# Design review: a minibinder against a bacterial VOC family protein

The starting design was an 88-residue minibinder with four helices, set against a bacterial protein of the VOC family.

Target sequence: MNRKEQEQPWVTEKWGWKYHHLGIPTTNVMPDERYLPQFKFYVSGFPESPFGIEWMRFEDDSPMHELIKTVPHLAFEVENLDEELNKHAFEILTAPNSPMDQVRVAMIKHNGAPIELIEFRQKKS

Starting design: MSKESKEYRKANEGLDLSDEELEEARSFIYDFLEEHGGEGISLSNKEYDKLIAEAKEAVREKFSGFSEEKKENVDSMVEGMAYFYRLR

This is the structural model for those sequences.
Amino acid sequence: MNRKEQEQPWVTEKWGWKYHHLGIPTTNVMPDERYLPQFKFYVSGFPESPFGIEWMRFEDDSPMHELIKTVPHLAFEVENLDEELNKHAFEILTAPNSPMDQVRVAMIKHNGAPIELIEFRQKKS
Amino acid sequence: MSKESKEYRKANEGLDLSDEELEEARSFIYDFLEEHGGEGISLSNKEYDKLIAEAKEAVREKFSGFSEEKKENVDSMVEGMAYFYRLR
């Protein structure tokens, strides 16, 4: 292994990405879950989790990528989404899109696992 | 169409709204969330539910001329935008 014991993952230590959440698919109905009708899944847990755990319960016809519905994903904040996607030869699962003003997201695949990249932008005047 | 508008449409490509309607609704909802939402991650679940309910009431009044189907689409935009607002 090329990393030293106790060393943080290189995306956070060397690339400047910030851990945001771990999204875990579930078939269980969770307490206080919220339905996202546009994406046809329920989310829960993230606001109260000191570990950044977000549970996701998908309806059968949710339009989300099949890998996202079945495999846990790590999400990271990046300063510049386009720059990070251009620097690295990532396999893209979901191209950049903006679900809200000043937020851009993309999904990549690494070793069979989905990874989310999130850009939070501050828009002035 | 700007890059931001294209990426917003892409995140909402299943919504049956014209590009003009989508942009008008997005702008109204964003302004509402910025004015009333405080610090998103600091919201309790009760405060978050209240924000959603108030935003939905506001969009239904603002877009009262939309068909019921379009009003439901705008309600869905409220849910989606508020979710990402809270993640900030």

Every structure and every verdict on binding here came from computational prediction, and none was measured.

Helix 4 supplied most of the hydrophobic contact. Binder Y83 lay against target L36 and V43 and hydrogen-bonded to E54, while binder M81, F84 and Y85 gathered around P99 and M100 in a target loop. Helix 1 ran along the same loop, and helix 2 reached it through a salt bridge from binder R26 to target D101. On helix 3, binder Y48 and D49 met target R34.

Each mutant was built on the best design so far, the incumbent, and compared with it. All changes were to the binder.

## E7D

Binder E7, in helix 1, touched target P96, N97 and S98 and formed a salt bridge with R104. With E7D, affinity was predicted to hold about steady, and the starting design stayed. Aspartate gave up P96 and N97 but kept the salt bridge and a backbone hydrogen bond to S98, which may explain why a shorter acid sufficed.

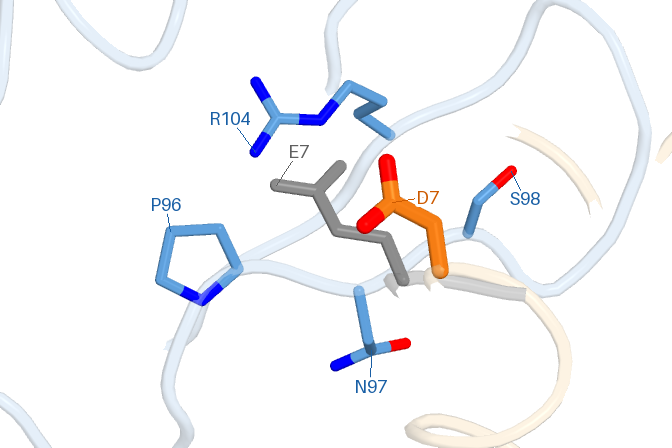
E7D, with the old side chain in gray, the new one in orange, and target P96, N97, S98 and R104 in blue. These views use one predicted model apiece and draw its polar contacts as dashes; the text goes by what most predictions agree on, which may be fewer bonds.

## D49N, E79P and Y83E

Binder D49 paired with target R34, binder E79 touched target P37, and binder Y83 covered target L36, V43 and E54. The predicted effect on binding was strongly unfavorable. The binder shifted, and its N49 lost contact while its E83 paired with target R34. Losing the aromatic ring and putting proline into helix 4 were both plausible costs.

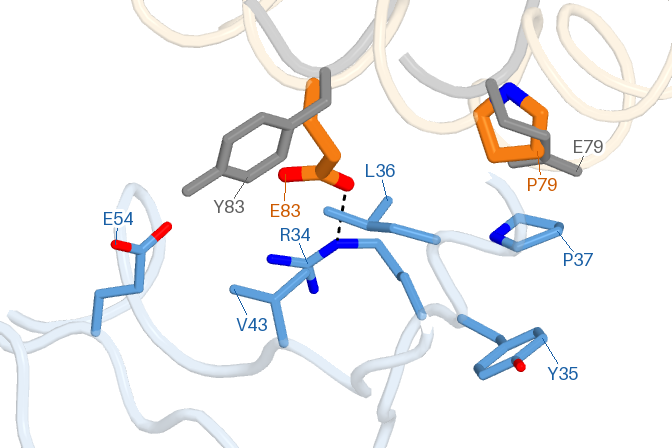
Y83E and E79P near target R34, L36, P37, V43 and E54.

## E79R, M81F and R88Y

Binder E79 and M81 rested on target P37 and M100 respectively, and the binder's terminal R88 lay against target M100, V103 and F120. Against the incumbent, this mutant was predicted to lose heavily on binding. It could not be placed reliably on the target, so no contacts showed which change was responsible.

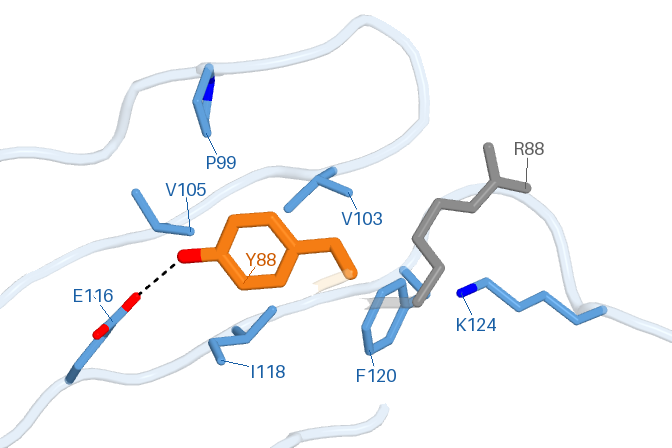
R88Y with target V103, V105, I118 and F120.

## N12H, Y30N and L87Q

Binder N12 in helix 1 hydrogen-bonded to target Q38, binder Y30 in helix 2 met target D101 and Q102, and binder L87 in helix 4 touched target H20 and F46. Together the changes were a predicted gain for binding, and the mutant became the incumbent.

In a shifted pose, binder H12 added packing to its hydrogen bond with target Q38, binder N30 bonded to the backbone of target D101, and binder Q87 lay against target H20 and F120. The histidine ring may have helped by offering both a polar group and a flat surface, though no change was isolated.

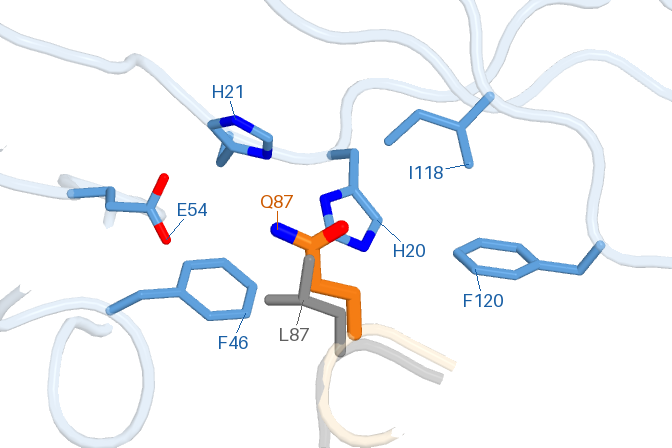
L87Q among target H20, F46, E54 and F120.

## R26Y, Y48E and R86Y

Binder R26 engaged target S98, M100 and D101, binder Y48 leaned on target R34, and binder R86 in helix 4 touched target P47. With these changes, affinity was expected to fall sharply. The pose moved, binder E48 paired with target R34, and binder Y86 only grazed that arginine. Binder Y26 hydrogen-bonded to target D101, perhaps a poor substitute for the lost charge pair.

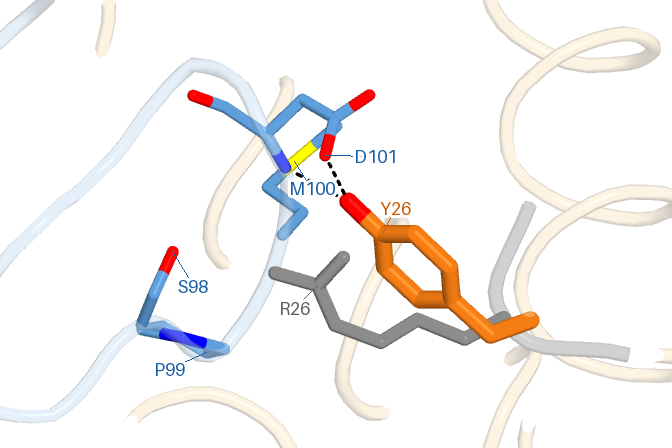
R26Y beside target S98, P99, M100 and D101.

## M77N and E79R

In helix 4, binder M77 only brushed target Q38, and binder E79 rested on target P37. The computed effect on binding was severely unfavorable, and no dependable pose emerged. Both mutants carrying E79R had ended this way, which cast suspicion on a positive charge in the neighborhood of target R34 without proving it responsible.

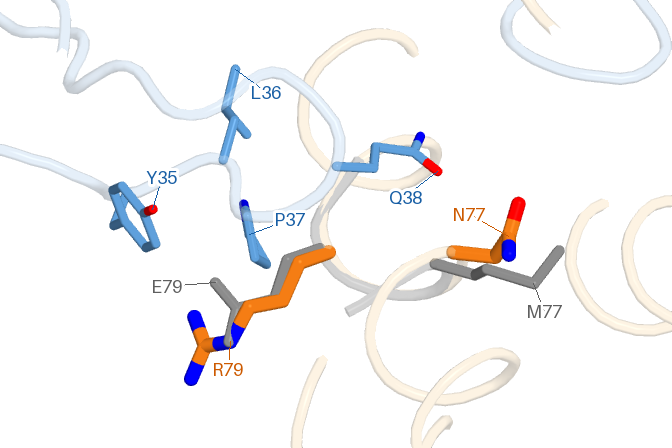
E79R and M77N with target Y35, L36, P37 and Q38.

## Y8D and A11M

In helix 1, binder Y8 touched target P99, and binder A11 touched target Q38 and F39. The pair roughly tied with the incumbent on predicted binding and was not kept. Binder D8 hydrogen-bonded to the backbone of target S98, while binder M11 reached target F39 and P99. Methionine may have replaced the packing lost with the tyrosine.

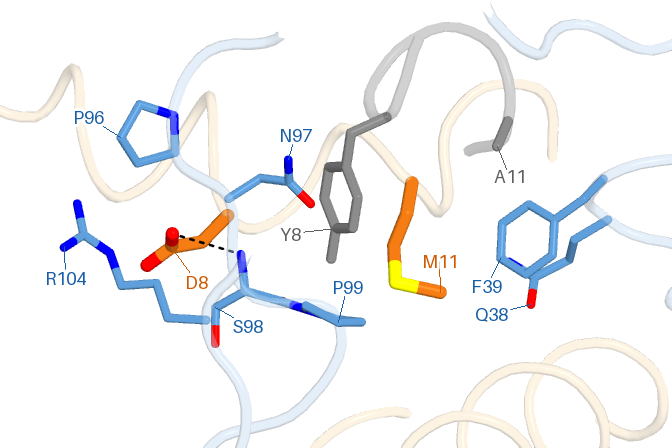
A11M and Y8D near target Q38, F39, S98 and P99, with the old binder laid onto the new pose.

## M81W

Binder M81 lay against target M100. M81W was a predicted loss for binding. Tryptophan spread across target Q38, P99 and M100, but binder R26 lost its hold on target S98 and M100. The bulky ring probably disturbed the fit around this loop by more than its extra contact repaid.

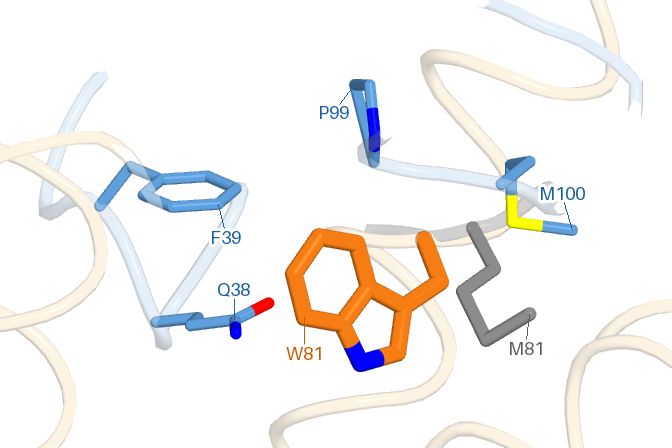
M81W beside target Q38, F39, P99 and M100.

## R26D, Y83F and Q87H

Binder R26 paired with target D101, binder Y83 hydrogen-bonded to target E54, and binder Q87 touched target H20 and F120. With all three replaced, modelled affinity dropped steeply. The pose shifted, and binder D26 faced the like charge of target D101, a likely penalty. Binder F83 kept its packing but lost the hydrogen bond to target E54, which bonded to binder H87 instead.

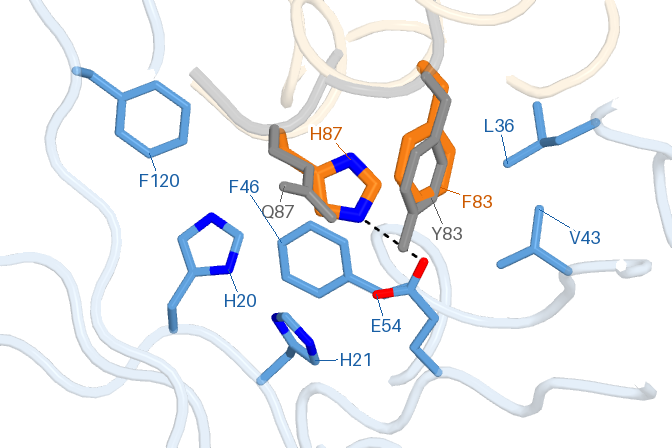
Q87H and Y83F among target H20, L36, V43, F46 and E54.

## G80L

Binder G80, in helix 4, made only glancing contact with target Q38 and F39. The predicted effect of G80L on binding was favorable, and it was carried forward. Leucine settled against target F39, and the pose adjusted, restoring a salt bridge that binder K3 had made with target D82 at the start. The gain from this single change probably came from covering an aromatic surface that glycine could hardly reach. Leucine's greater preference for helices may also have helped.

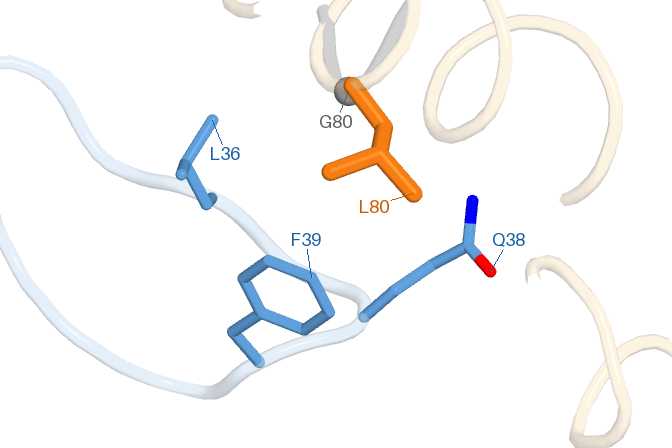
G80L beside target L36, Q38 and F39.

## E57K

Binder E57, in helix 3, had no lasting contact with the target. E57K was predicted to finish about level on binding, so the incumbent stood. Lysine found no partner either, and the charge reversal presumably lay too far from the interface to matter.

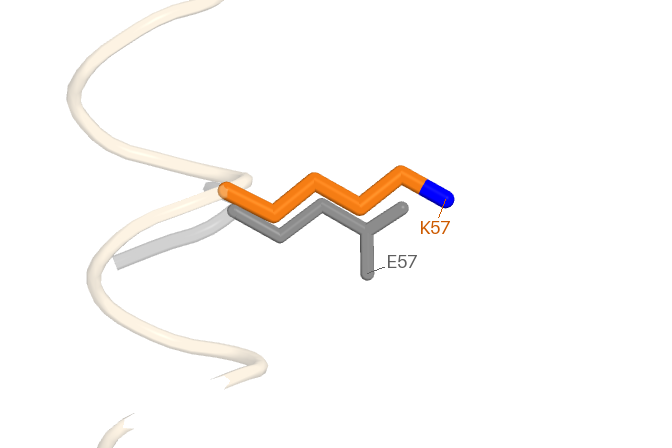
E57K, with no target residue close enough to be drawn.

## E13A, E79H and Y83H

Binder E13 sat in a loop without a steady partner, binder E79 touched target P37, and binder Y83 met target L36, V43 and E54. The combination was a large predicted loss for binding. The binder moved, none of the new residues held contact, and helix 1 lost packing along target N97 to P99. The two histidines were likelier causes than the alanine, since they replaced interface residues.

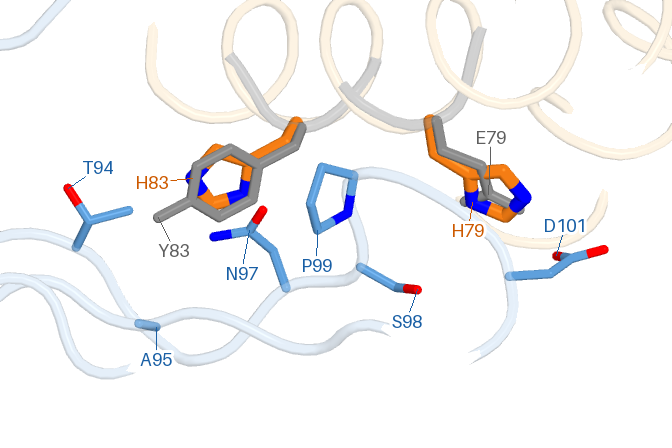
Y83H and E79H with target N97, S98, P99 and D101, with the old binder laid onto the new pose.

## H12P

Binder H12 hydrogen-bonded to target Q38 and to the backbone of target P99, linking two target loops. With proline there, affinity was predicted to fall. Binder P12 made no stable contact, and in the altered pose binder K3 parted from target D82. Proline cannot donate hydrogen bonds, and it may also have distorted the end of helix 1.

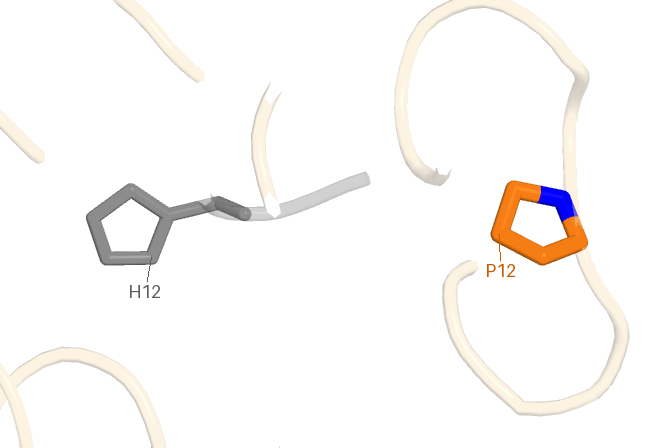
H12P, with the old binder laid onto the new pose and no target residue near enough to be drawn.

## Y8F and N45K

Binder Y8 lay on target P99 and M100, and binder N45 in helix 3 hydrogen-bonded to target E48. The computed effect on binding was favorable, and both changes entered the incumbent.

Binder F8 kept the same packing, suggesting that the hydroxyl was dispensable. Binder K45 hydrogen-bonded to the backbone of target D32, although it also approached the like charge of target R34. That arginine gained packing from binder I52 and a salt bridge from binder E79. A closer fit around it may have outweighed the repulsion, but the credit could not be divided between the changes.

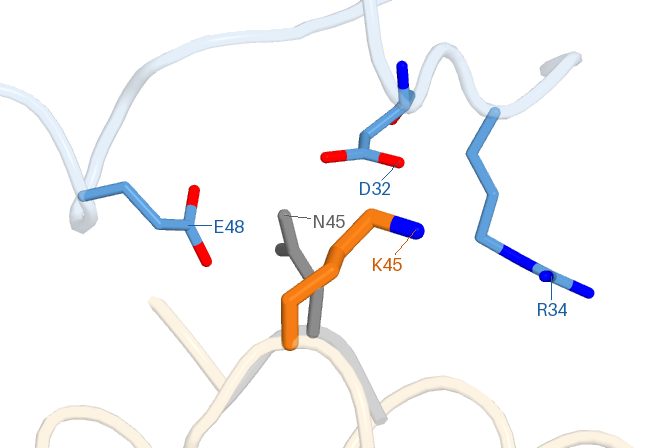
N45K near target D32, R34 and E48.

## E4Q, E34V and R86P

Binder E4 in helix 1 paired with target R121, and binder E34 in helix 2 grazed target K123. Binder R86 touched target P47 and paired with target E48. Against the incumbent, the mutant lost by a wide margin on predicted binding. Both salt bridges disappeared, while binder V34 met target Q102 and K123 and binder P86 met target F120. Proline may have deformed the end of helix 4, possibly also explaining why binder I41 left target F46 and P47.

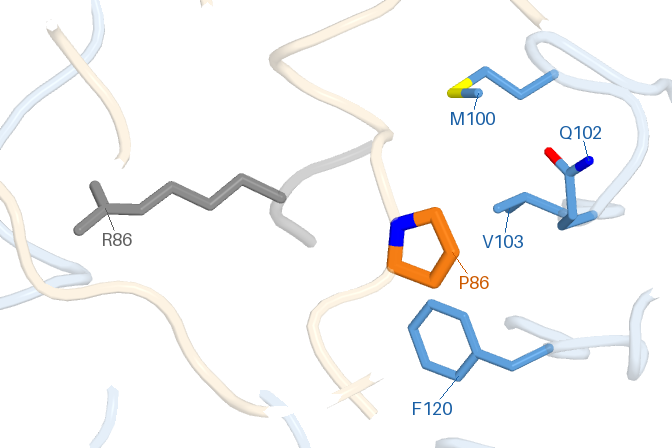
R86P with target M100, Q102, V103 and F120, with the old binder laid onto the new pose.

## E4L, R26E and E79D

Binder E4, R26 and E79 formed salt bridges with target R121, D101 and R34 respectively. Replacing them was a major loss for modelled binding. Binder L4 made only light contact, binder E26 bonded to the backbone of target D101, and binder D79 kept only target P37. The vanished salt bridges were the likely cause, with aspartate apparently too short to reach target R34.

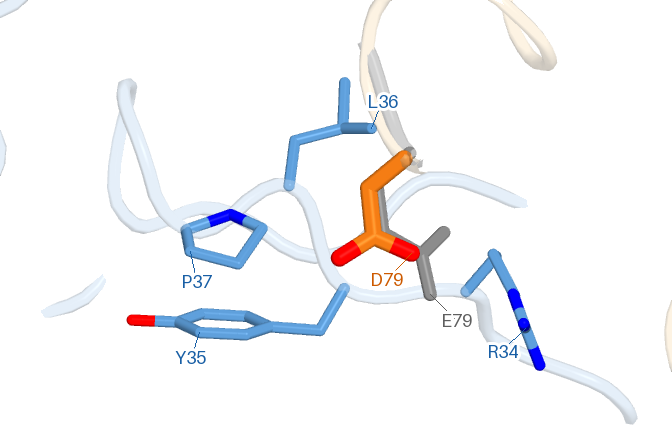
E79D beside target R34, Y35, L36 and P37.

## A11N, D49W and L80W

Binder A11 touched target N97 and P99, binder D49 paired with target R34, and binder L80 lay against target F39 and P99. With these larger residues, affinity was predicted to plunge. No trustworthy pose was obtained, so crowding and the loss of the salt bridge remained conjectures.

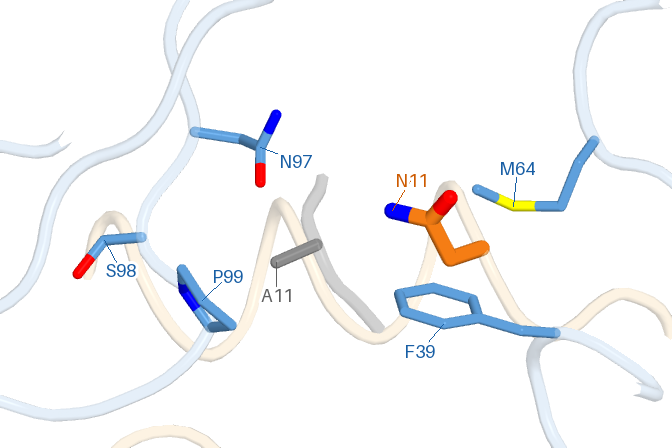
A11N near target F39, N97, S98 and P99, with the mutant laid onto the earlier design's pose.

## E4K

Binder E4 formed a salt bridge with target R121. The predicted effect of E4K on binding was essentially nil, and glutamate was retained. Lysine only skimmed target D101 and K124. This salt bridge therefore seemed expendable, which pointed to the accompanying changes as the trouble in the E4Q and E4L mutants.

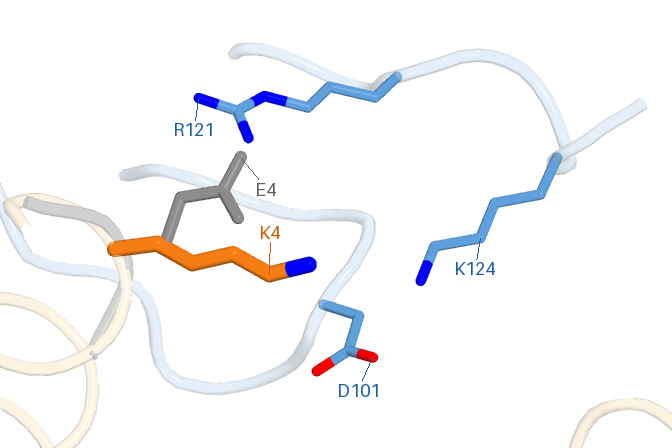
E4K near target D101, R121 and K124.

## N30Y and Q87L

Binder N30 hydrogen-bonded to target D101, while binder Q87 touched target H20 and F46 and bonded to E54. Restoring both starting residues roughly tied on predicted binding, and the incumbent stayed. Binder Y30 met target M100, D101 and Q102, and binder L87 lay against target H20, F46 and F120. The tie suggested that N12H had mattered most in the earlier triple change, although the surrounding design had since changed.

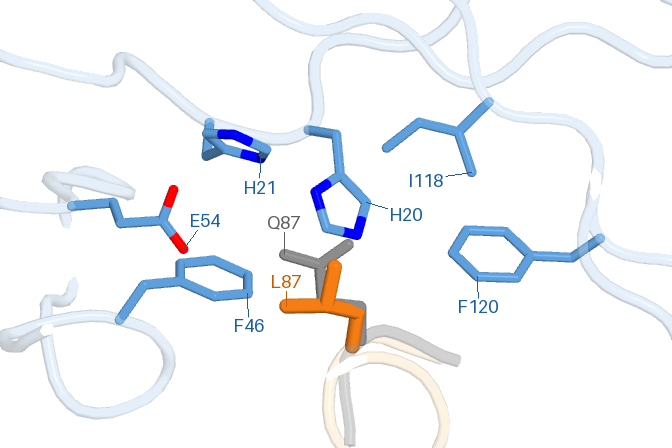
Q87L among target H20, F46, E54 and F120.

## The final design: Y8F, N12H, Y30N, N45K, G80L and L87Q

The best design overall was the incumbent established by Y8F and N45K. It was predicted to bind far better than the start, and its interface was modelled with confidence.

Final design: MSKESKEFRKAHEGLDLSDEELEEARSFINDFLEEHGGEGISLSKKEYDKLIAEAKEAVREKFSGFSEEKKENVDSMVELMAYFYRQR

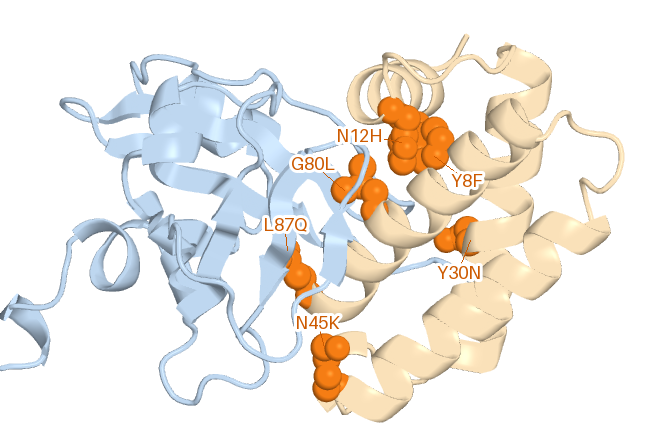
The whole final complex, with the target in pale blue, the binder in pale orange and the side chains that differ from the start as orange spheres.

The predictions favored a hydrophobic face on helix 4: binder L80 on target F39 and P99, binder M81, F84 and Y85 around target P99 and M100, and binder Y83 on target L36 and V43 with a hydrogen bond to E54. Size appeared to matter, since leucine improved on glycine at position 80 while tryptophan did worse than methionine at 81. On helix 1, they favored a histidine at position 12 that could hydrogen-bond to two target loops.

Around that core, the favored design matched charges, with binder R26 facing target D101, binder D49 and E79 facing target R34, and binder R86 facing target E48. Binder K45 added a hydrogen bond to the backbone of target D32. Every mutant that altered binder position 26, 49, 79, 83 or 86 fared far worse, though always alongside other changes. Binder positions 4, 7 and 57 tolerated the single changes tried, and 30 and 87 tolerated joint reversion.

On these predictions, a binder should keep the helix 4 face, H12 and the central salt bridges. It should avoid prolines in the contacting helices, an acid opposite target D101, tryptophan at position 81 and perhaps 80, and replacement of the glutamate at 79.